Scientist: The starting design is a nanobody against a bacterial protein containing a CdiI immunity domain.

The target sequence is: MSKDTILSKIDSVLLYFHNNSEPMAKTIYDKYFKLKSCIENDNLKYNLINGSVRAYLDAFNDWDNPILGTMGELEKNVALMIESNS

The nanobody sequence is: QVQLVETGGGLVQAGGSLRLSCAASGNTFSSYNMGWFRQAPGKQRELVAAIFPSGITYYADSVKGRFTISRDNTKGSVYLQMNSLKPEDTAVYYCAASPADVDSGSKKYWGRGTQVTVSS

Predicted complex (target, then binder):
Amino acid sequence: MSKDTILSKIDSVLLYFHNNSEPMAKTIYDKYFKLKSCIENDNLKYNLINGSVRAYLDAFNDWDNPILGTMGELEKNVALMIESNS
Amino acid sequence: QVQLVETGGGLVQAGGSLRLSCAASGNTFSSYNMGWFRQAPGKQRELVAAIFPSGITYYADSVKGRFTISRDNTKGSVYLQMNSLKPEDTAVYYCAASPADVDSGSKKYWGRGTQVTVSS
Repeated sequence: MSKDTILSKIDSVLLYFHNNSEPMAKTIYDKYFKLKSCIENDNLKYNLINGSVRAYLDAFNDWDNPILGTMGELEKNVALMIESNS
Repeated sequence: QVQLVETGGGLVQAGGSLRLSCAASGNTFSSYNMGWFRQAPGKQRELVAAIFPSGITYYADSVKGRFTISRDNTKGSVYLQMNSLKPEDTAVYYCAASPADVDSGSKKYWGRGTQVTVSS
């Protein structure tokens, strides 16, 4: 997955969670926002979003939410990006 | 329409193992969130495990470390390997599918279930 595709998918997650006042939703938004900044600034050192799908399901329990597919894909690809950069 | 058929249930002694299989029809299986649920008599149906198109998995705390969900997109199948079974795992186990595409909305498909009975 290319850097541009990763950034585009992060934007989709940020859009989904913006203006959501639930504490876990804000936590997810903040982590994805920081991740985007780290990638744009070539300063990605660790997977800030690791465990986001589990955190969502522990808080909201709607396994059928389509955004979970995008979040899981990002968790995997960001981990691969970090591994290839080290 | 997606059809889901569970197999592999049965009677097993406590501490034993079972492997459940779920065959899904359709060309879009690889783009679905897949899950295993269970329902014991008099209880509400609960999520046991889920697997997403990315390969990311989720497990309920009660089964973590004992159960493993996996998928084979070529065969259109989802599996639940159940180890170290306990009498409290006794339930009807259901396979479930939902599109992971944000444009498809929320649709849920359920299998008819397979009985798992764990004797002490």

How does it sit on the target?

Colleague: Its structure, like every change in binding we discuss, is computed rather than measured. Numbering runs sequentially along each chain, with no antibody scheme.

The nanobody covers two neighboring patches. One is a target loop, whose Trp63 is surrounded by binder Asn33, Phe37, Ala96 and Ser98, and whose Asp64 forms a hydrogen bond with binder Ser106 and a salt bridge with binder Lys108. The other is helical. There, binder Phe52 rests against target Val53, Leu57 and Leu68, with Ser54, Ile56 and Tyr58 of CDR2 extending the contact.

Scientist: What happens with binder Ala100 to Val, in CDR3?

Colleague: Predicted affinity falls, so alanine stays. It only grazes target Pro66 and Gly69, and with valine the binding pose becomes uncertain. A branched side chain may be awkward so near the target's helix.

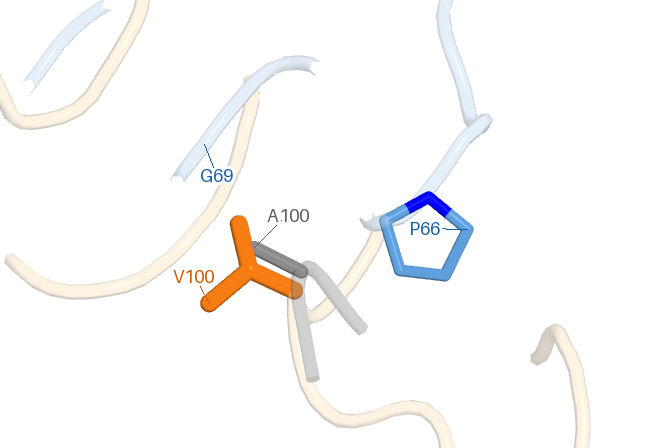
Ala100 to Val, with the old side chain in gray, the new one in orange, and target Pro66 and Gly69 in blue. Throughout, dashed lines are the polar contacts of just the one model drawn; a bond that most other predictions lack is treated as absent in the text.

Scientist: And Asn33 to Arg, in CDR1?

Colleague: Predicted affinity rises, making this the best design so far. Asparagine lies against target Trp63 and hydrogen-bonds to its backbone. Arginine keeps both interactions, adds a bond to the backbone of target Asn65, and contacts Asp64. Its length and multiple hydrogen-bond donors probably let it engage more of the loop, where a positive charge also suits the nearby acid.

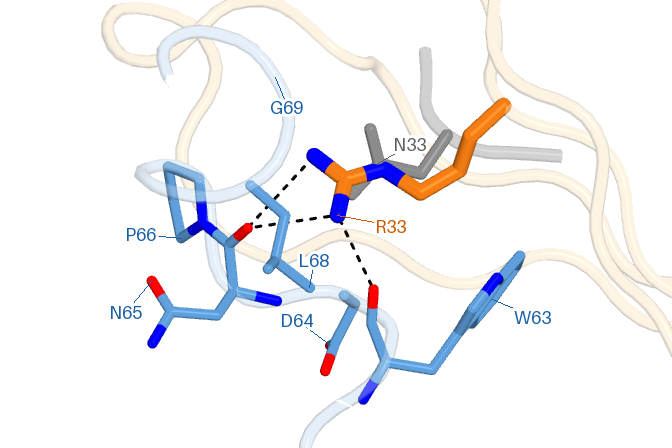
Asn33 to Arg, beside target Trp63, Asp64 and Asn65.

Scientist: How does Ser98 to Asn, in CDR3, compare with that design?

Colleague: It ranks far lower and is dropped. Both side chains touch target Trp63 and Asp64, so the contacts don't explain the loss. The larger amide may fit poorly there.

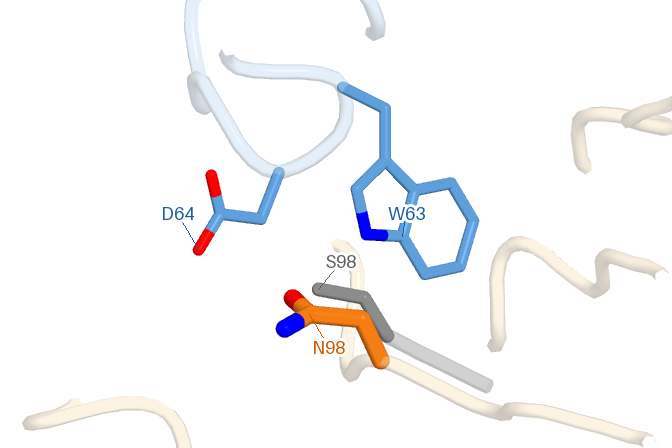
Ser98 to Asn, with target Trp63 and Asp64.

Scientist: What about Gly35 to Arg, in CDR1?

Colleague: That mutation is computed to be strongly unfavorable. Glycine just brushes target Trp63, and the arginine variant cannot be placed reliably. There is probably too little room for a long, charged side chain beside that ring, and glycine remains.

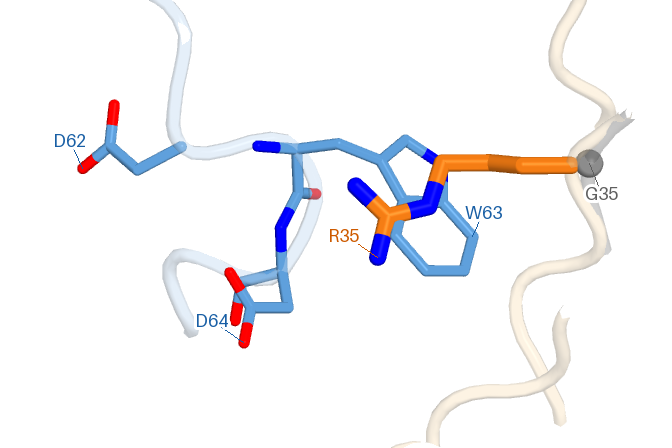
Gly35 to Arg, laid onto the earlier design's pose, with target Asp62, Trp63 and Asp64.

Scientist: The next step is Ala96 to Asn, in CDR3. How does it fare?

Colleague: Predicted affinity decreases sharply, and alanine is kept. Its methyl group sits against target Trp63, whereas asparagine leaves the pose in doubt. Burying a bigger, polar group against the ring would plausibly be costly.

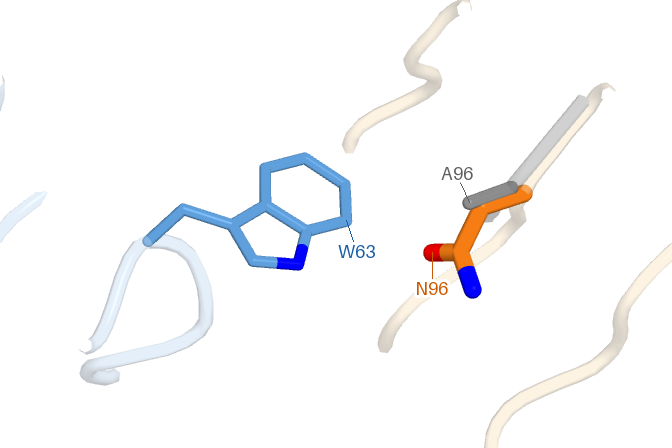
Ala96 to Asn, next to target Trp63.

Scientist: What does Tyr58 to Pro do in CDR2?

Colleague: It ranks much lower, so tyrosine stays. Tyrosine lies along target Arg54 and Leu57 and hydrogen-bonds to target Asp58. With proline, no dependable pose emerges. Proline lacks both the aromatic ring and the hydroxyl, and it may distort the backbone too.

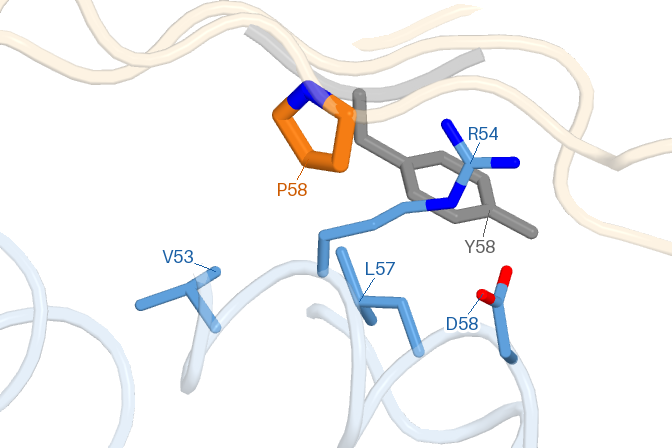
Tyr58 to Pro, with target Val53, Arg54, Leu57 and Asp58.

Scientist: And Val102 to Ala, in CDR3?

Colleague: Predicted affinity is about the same, and valine is retained. Valine rests on target Pro66, which alanine scarcely reaches. That small hydrophobic contact seems to contribute little.

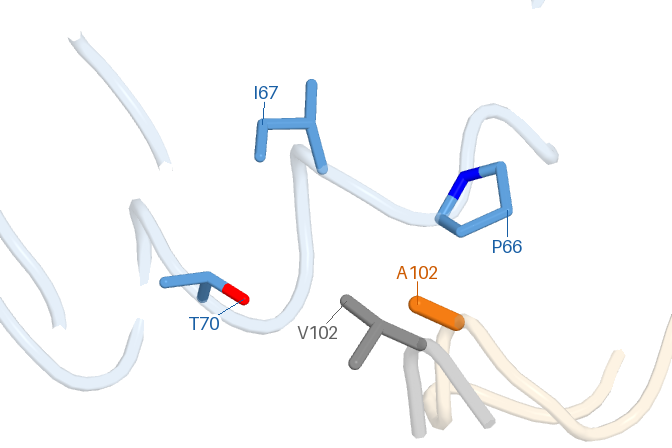
Val102 to Ala, near target Pro66, Ile67 and Thr70.

Scientist: How about Tyr58 to Leu?

Colleague: Predicted affinity falls steeply, and the mutation is discarded. Tyrosine's contacts with target Arg54, Leu57 and Asp58 give way to an uncertain pose. Leucine is hydrophobic, but its side chain is neither flat nor able to hydrogen-bond, which suggests that hydrophobicity alone is insufficient here.

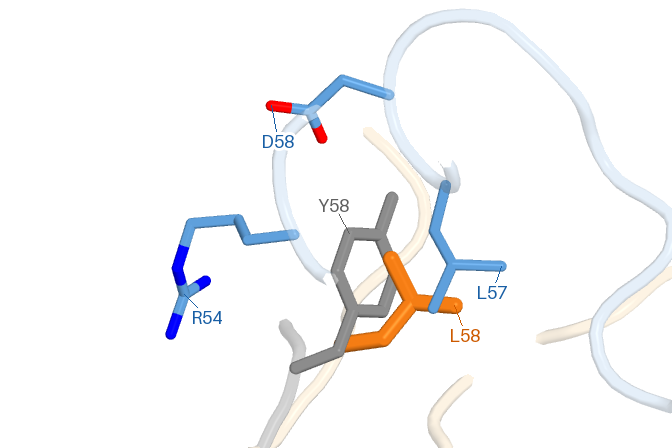
Tyr58 to Leu, with target Arg54, Leu57 and Asp58.

Scientist: Back in CDR1, what comes of Arg33 to Asp?

Colleague: It is computed to be highly unfavorable, so arginine stays. The variant has no trustworthy pose. An aspartate side chain cannot donate arginine's hydrogen bonds to the backbone of target Trp63 and Asn65, and it may repel target Asp64.

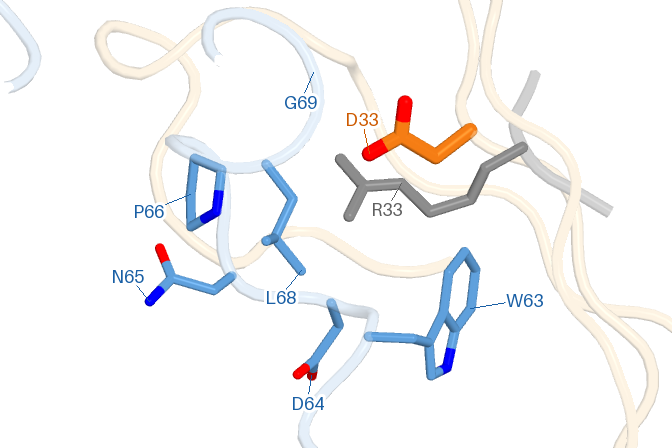
Arg33 to Asp, beside target Trp63, Asp64 and Asn65.

Scientist: And Arg33 to Phe?

Colleague: That ranks far below the best design so far and is set aside. Where arginine holds the target loop, phenylalanine leaves the arrangement unresolved. It offers bulk without charge or hydrogen-bond donors, so size alone apparently cannot replace arginine.

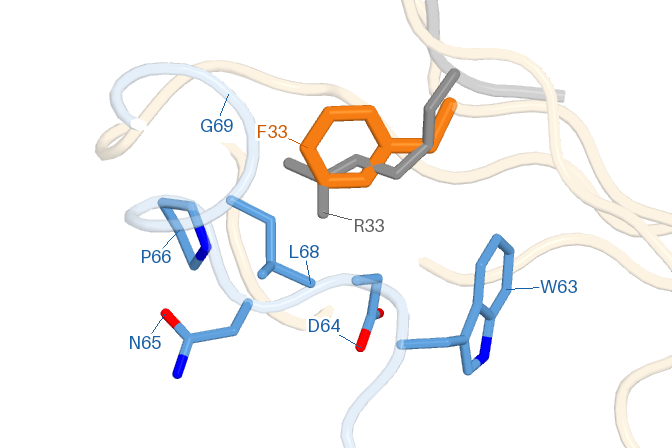
Arg33 to Phe, with the target loop residues Trp63, Asp64 and Asn65.

Scientist: What is the effect of Tyr58 to Phe?

Colleague: Predicted affinity decreases, and tyrosine is kept. The ring still lies against target Arg54 and Leu57, but the hydrogen bond to target Asp58 disappears with the hydroxyl. The loss comes despite a new bond from binder Arg33 to the backbone of target Asp64. Since leucine and proline cost more, both ring and hydroxyl appear to matter.

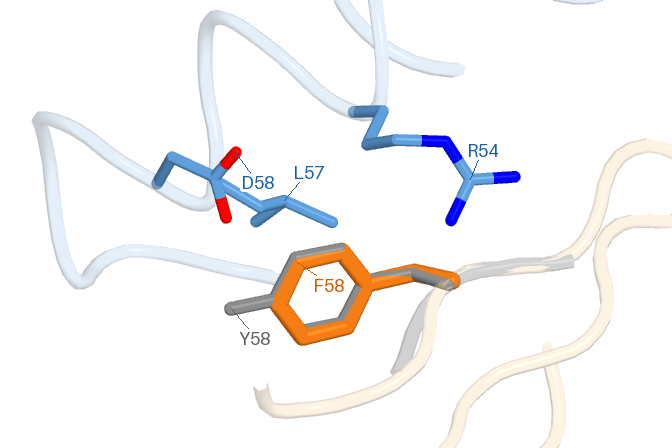
Tyr58 to Phe, alongside target Arg54, Leu57 and Asp58.

Scientist: Where does Ser54 to Ala, in CDR2, rank?

Colleague: It ranks lower, so serine remains. Serine sits against target Gly72, and its backbone hydrogen-bonds to target Lys76. Alanine loses that bond and only skims target Gly72, Glu73 and Lys76. Because the lost bond involves the binder's backbone, the mutation may shift how CDR2 meets the helix.

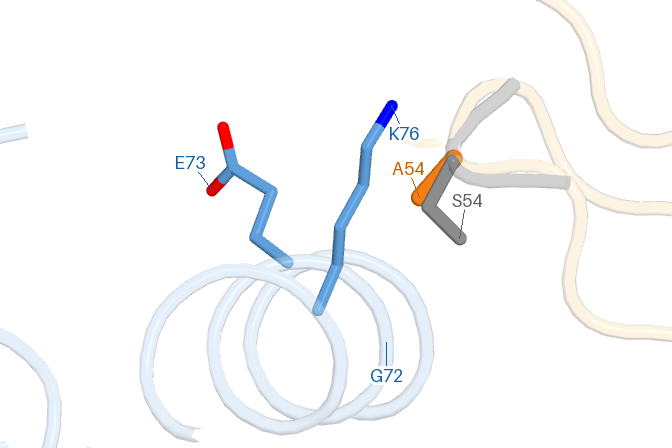
Ser54 to Ala, with target Gly72, Glu73 and Lys76.

Scientist: What about its neighbor in the binder, Pro53 to Val?

Colleague: Predicted affinity increases, and valine is carried forward. Neither residue makes lasting contact with the target, but binder Ile56 now reaches target Lys76. The effect is presumably indirect: removing proline's backbone constraint may let CDR2 settle against the helix.

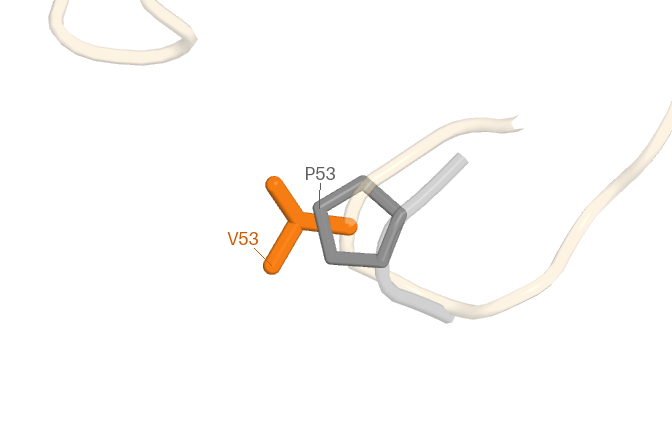
Binder Pro53 to Val, with no target residue close enough to be drawn.

Scientist: On that design, what does Val102 to Ile do?

Colleague: Predicted affinity is essentially unchanged, so valine stays. Both residues touch target Pro66, and a new contact between binder Leu47 and target Trp63 brings no evident gain. Together with alanine's result, this suggests a tolerant position.

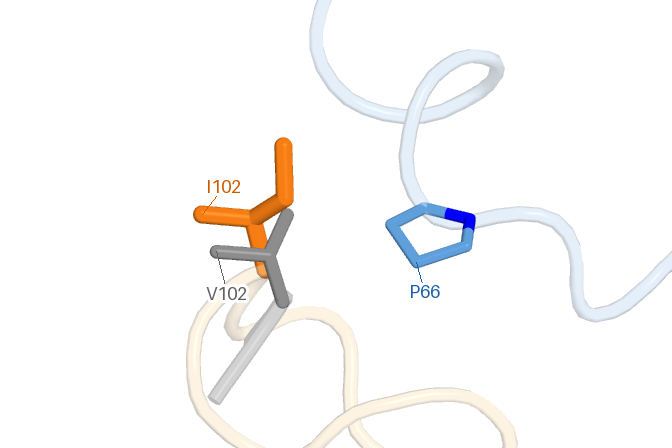
Val102 to Ile, next to target Pro66.

Scientist: And Ser54 to Ala, now with Val53 beside it in the binder?

Colleague: It is computed to be unfavorable here too, and serine is kept. Serine contacts target Gly72, while alanine contacts Glu73 instead. In both backgrounds alanine loosens the contact with Gly72, so serine may help seat the loop at that spot.

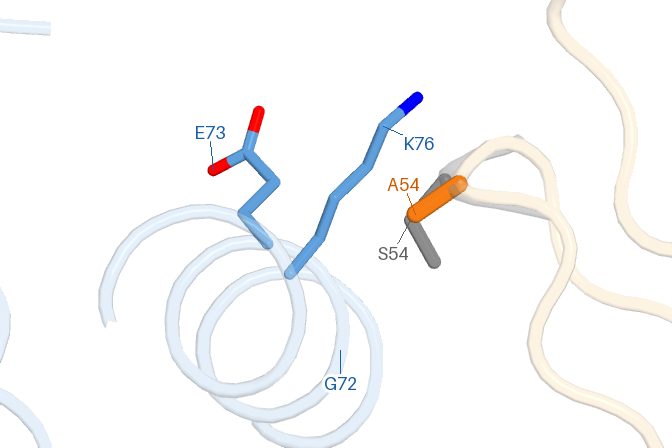
Ser54 to Ala, near target Gly72, Glu73 and Lys76.

Scientist: How does Arg33 to Thr fare?

Colleague: Predicted affinity falls a long way, leaving arginine in place. The threonine variant's pose is unclear. Threonine can donate a hydrogen bond, but is probably too short to span the backbone of target Trp63 and Asn65 as arginine does.

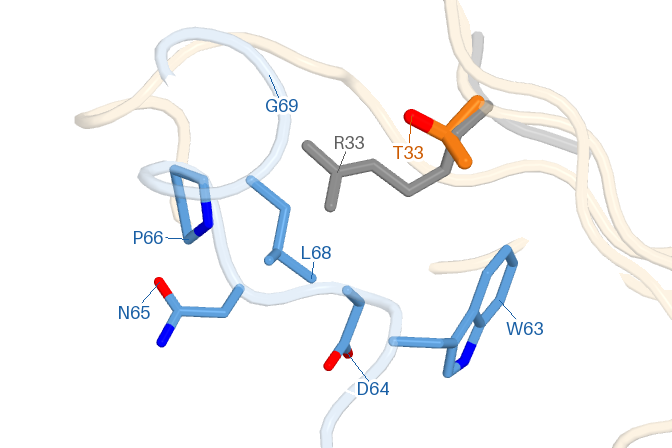
Arg33 to Thr, with target Trp63, Asp64 and Asn65.

Scientist: What happens with Thr57 to Ile, in CDR2?

Colleague: It ranks higher and becomes the best design so far. Threonine has only a glancing contact with target Arg54, and isoleucine has no consistent one with the target. Elsewhere, binder Leu47 gains contact with target Leu57, and binder Ala50 with target Trp63. Isoleucine may help by adjusting how the neighboring binder surface sits.

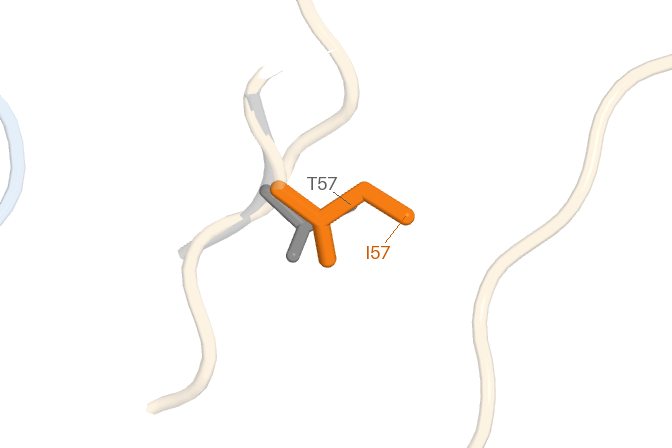
Thr57 to Ile, with no target residue near enough to be shown.

Scientist: This step combines Ile56 to Val in CDR2 with Ala100 to Ser, Val102 to Ile and Lys108 to Thr in CDR3. What is the result?

Colleague: Predicted affinity rises, and all four are kept. Binder Val56 retains isoleucine's contacts with target Val53, Gly72 and Lys76 but loses Glu75. Binder Ser100, like the alanine it replaces, has no persistent contact, and Ile102 rests on target Pro66 as valine does.

Binder Thr108 gives up lysine's salt bridge with target Asp64, but hydrogen-bonds to both Trp63 and Asp64 and lies against Trp63. The backbone of binder Lys107 also gains a bond to Asp64. That network is a plausible source of the gain, but no single mutation can be credited.

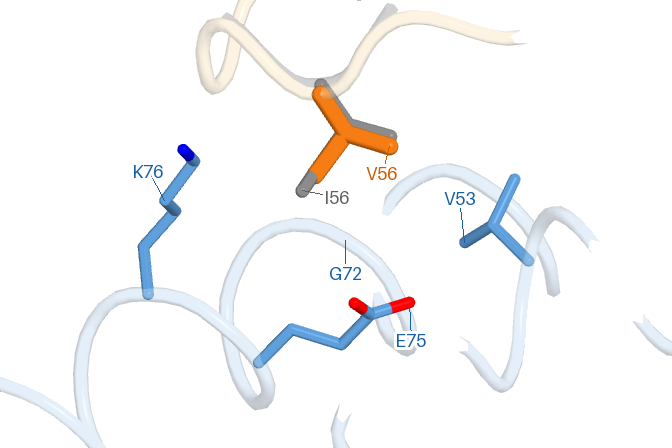
Ile56 to Val, with target Val53, Gly72, Glu75 and Lys76.

Scientist: Which design is best overall?

Colleague: The one from that step. It ranks far higher than the start, and its interface is predicted with confidence. It carries Asn33 to Arg, Pro53 to Val, Ile56 to Val, Thr57 to Ile, Ala100 to Ser, Val102 to Ile and Lys108 to Thr.

Its sequence is: QVQLVETGGGLVQAGGSLRLSCAASGNTFSSYRMGWFRQAPGKQRELVAAIFVSGVIYYADSVKGRFTISRDNTKGSVYLQMNSLKPEDTAVYYCAASPSDIDSGSKTYWGRGTQVTVSS

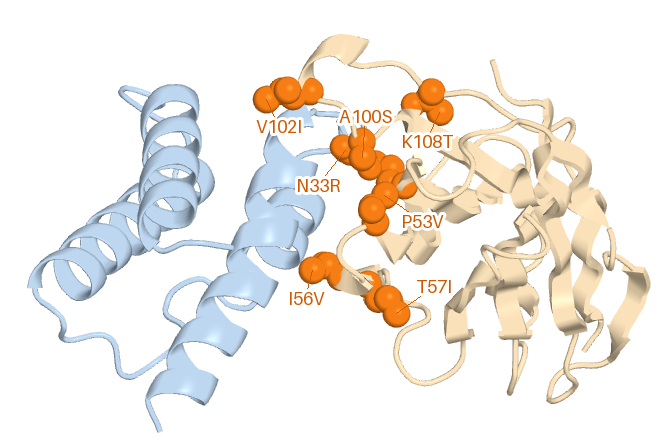
The whole final complex, with the target in pale blue, the binder in pale orange, and side chains that differ from the start as orange spheres.

Scientist: So what does this target want from a binder?

Colleague: At the loop, the predictions favor enclosing target Trp63 and hydrogen-bonding to the backbone around it. Binder position 33 does best with arginine, a long, positively charged donor. Small residues are favored at binder positions 35, 96 and 98, while Phe37 and Ala50 also line the tryptophan. Thr108 and the Lys107 backbone supply bonds to target Asp64, though their individual worth is untested.

On the helices, the predictions favor both the ring and hydroxyl of binder Tyr58, and serine at binder position 54. Binder Phe52, which is never varied, and Val56 provide hydrophobic contact. Binder Val53 and Ile57 seem to help indirectly, and position 102 accepts alanine, valine or isoleucine.

The changes to avoid in the binder, by these predictions, are larger polar residues at the small positions around the tryptophan, aspartate, phenylalanine or threonine at 33, alanine at 54, valine at 100, and loss of the tyrosine at 58.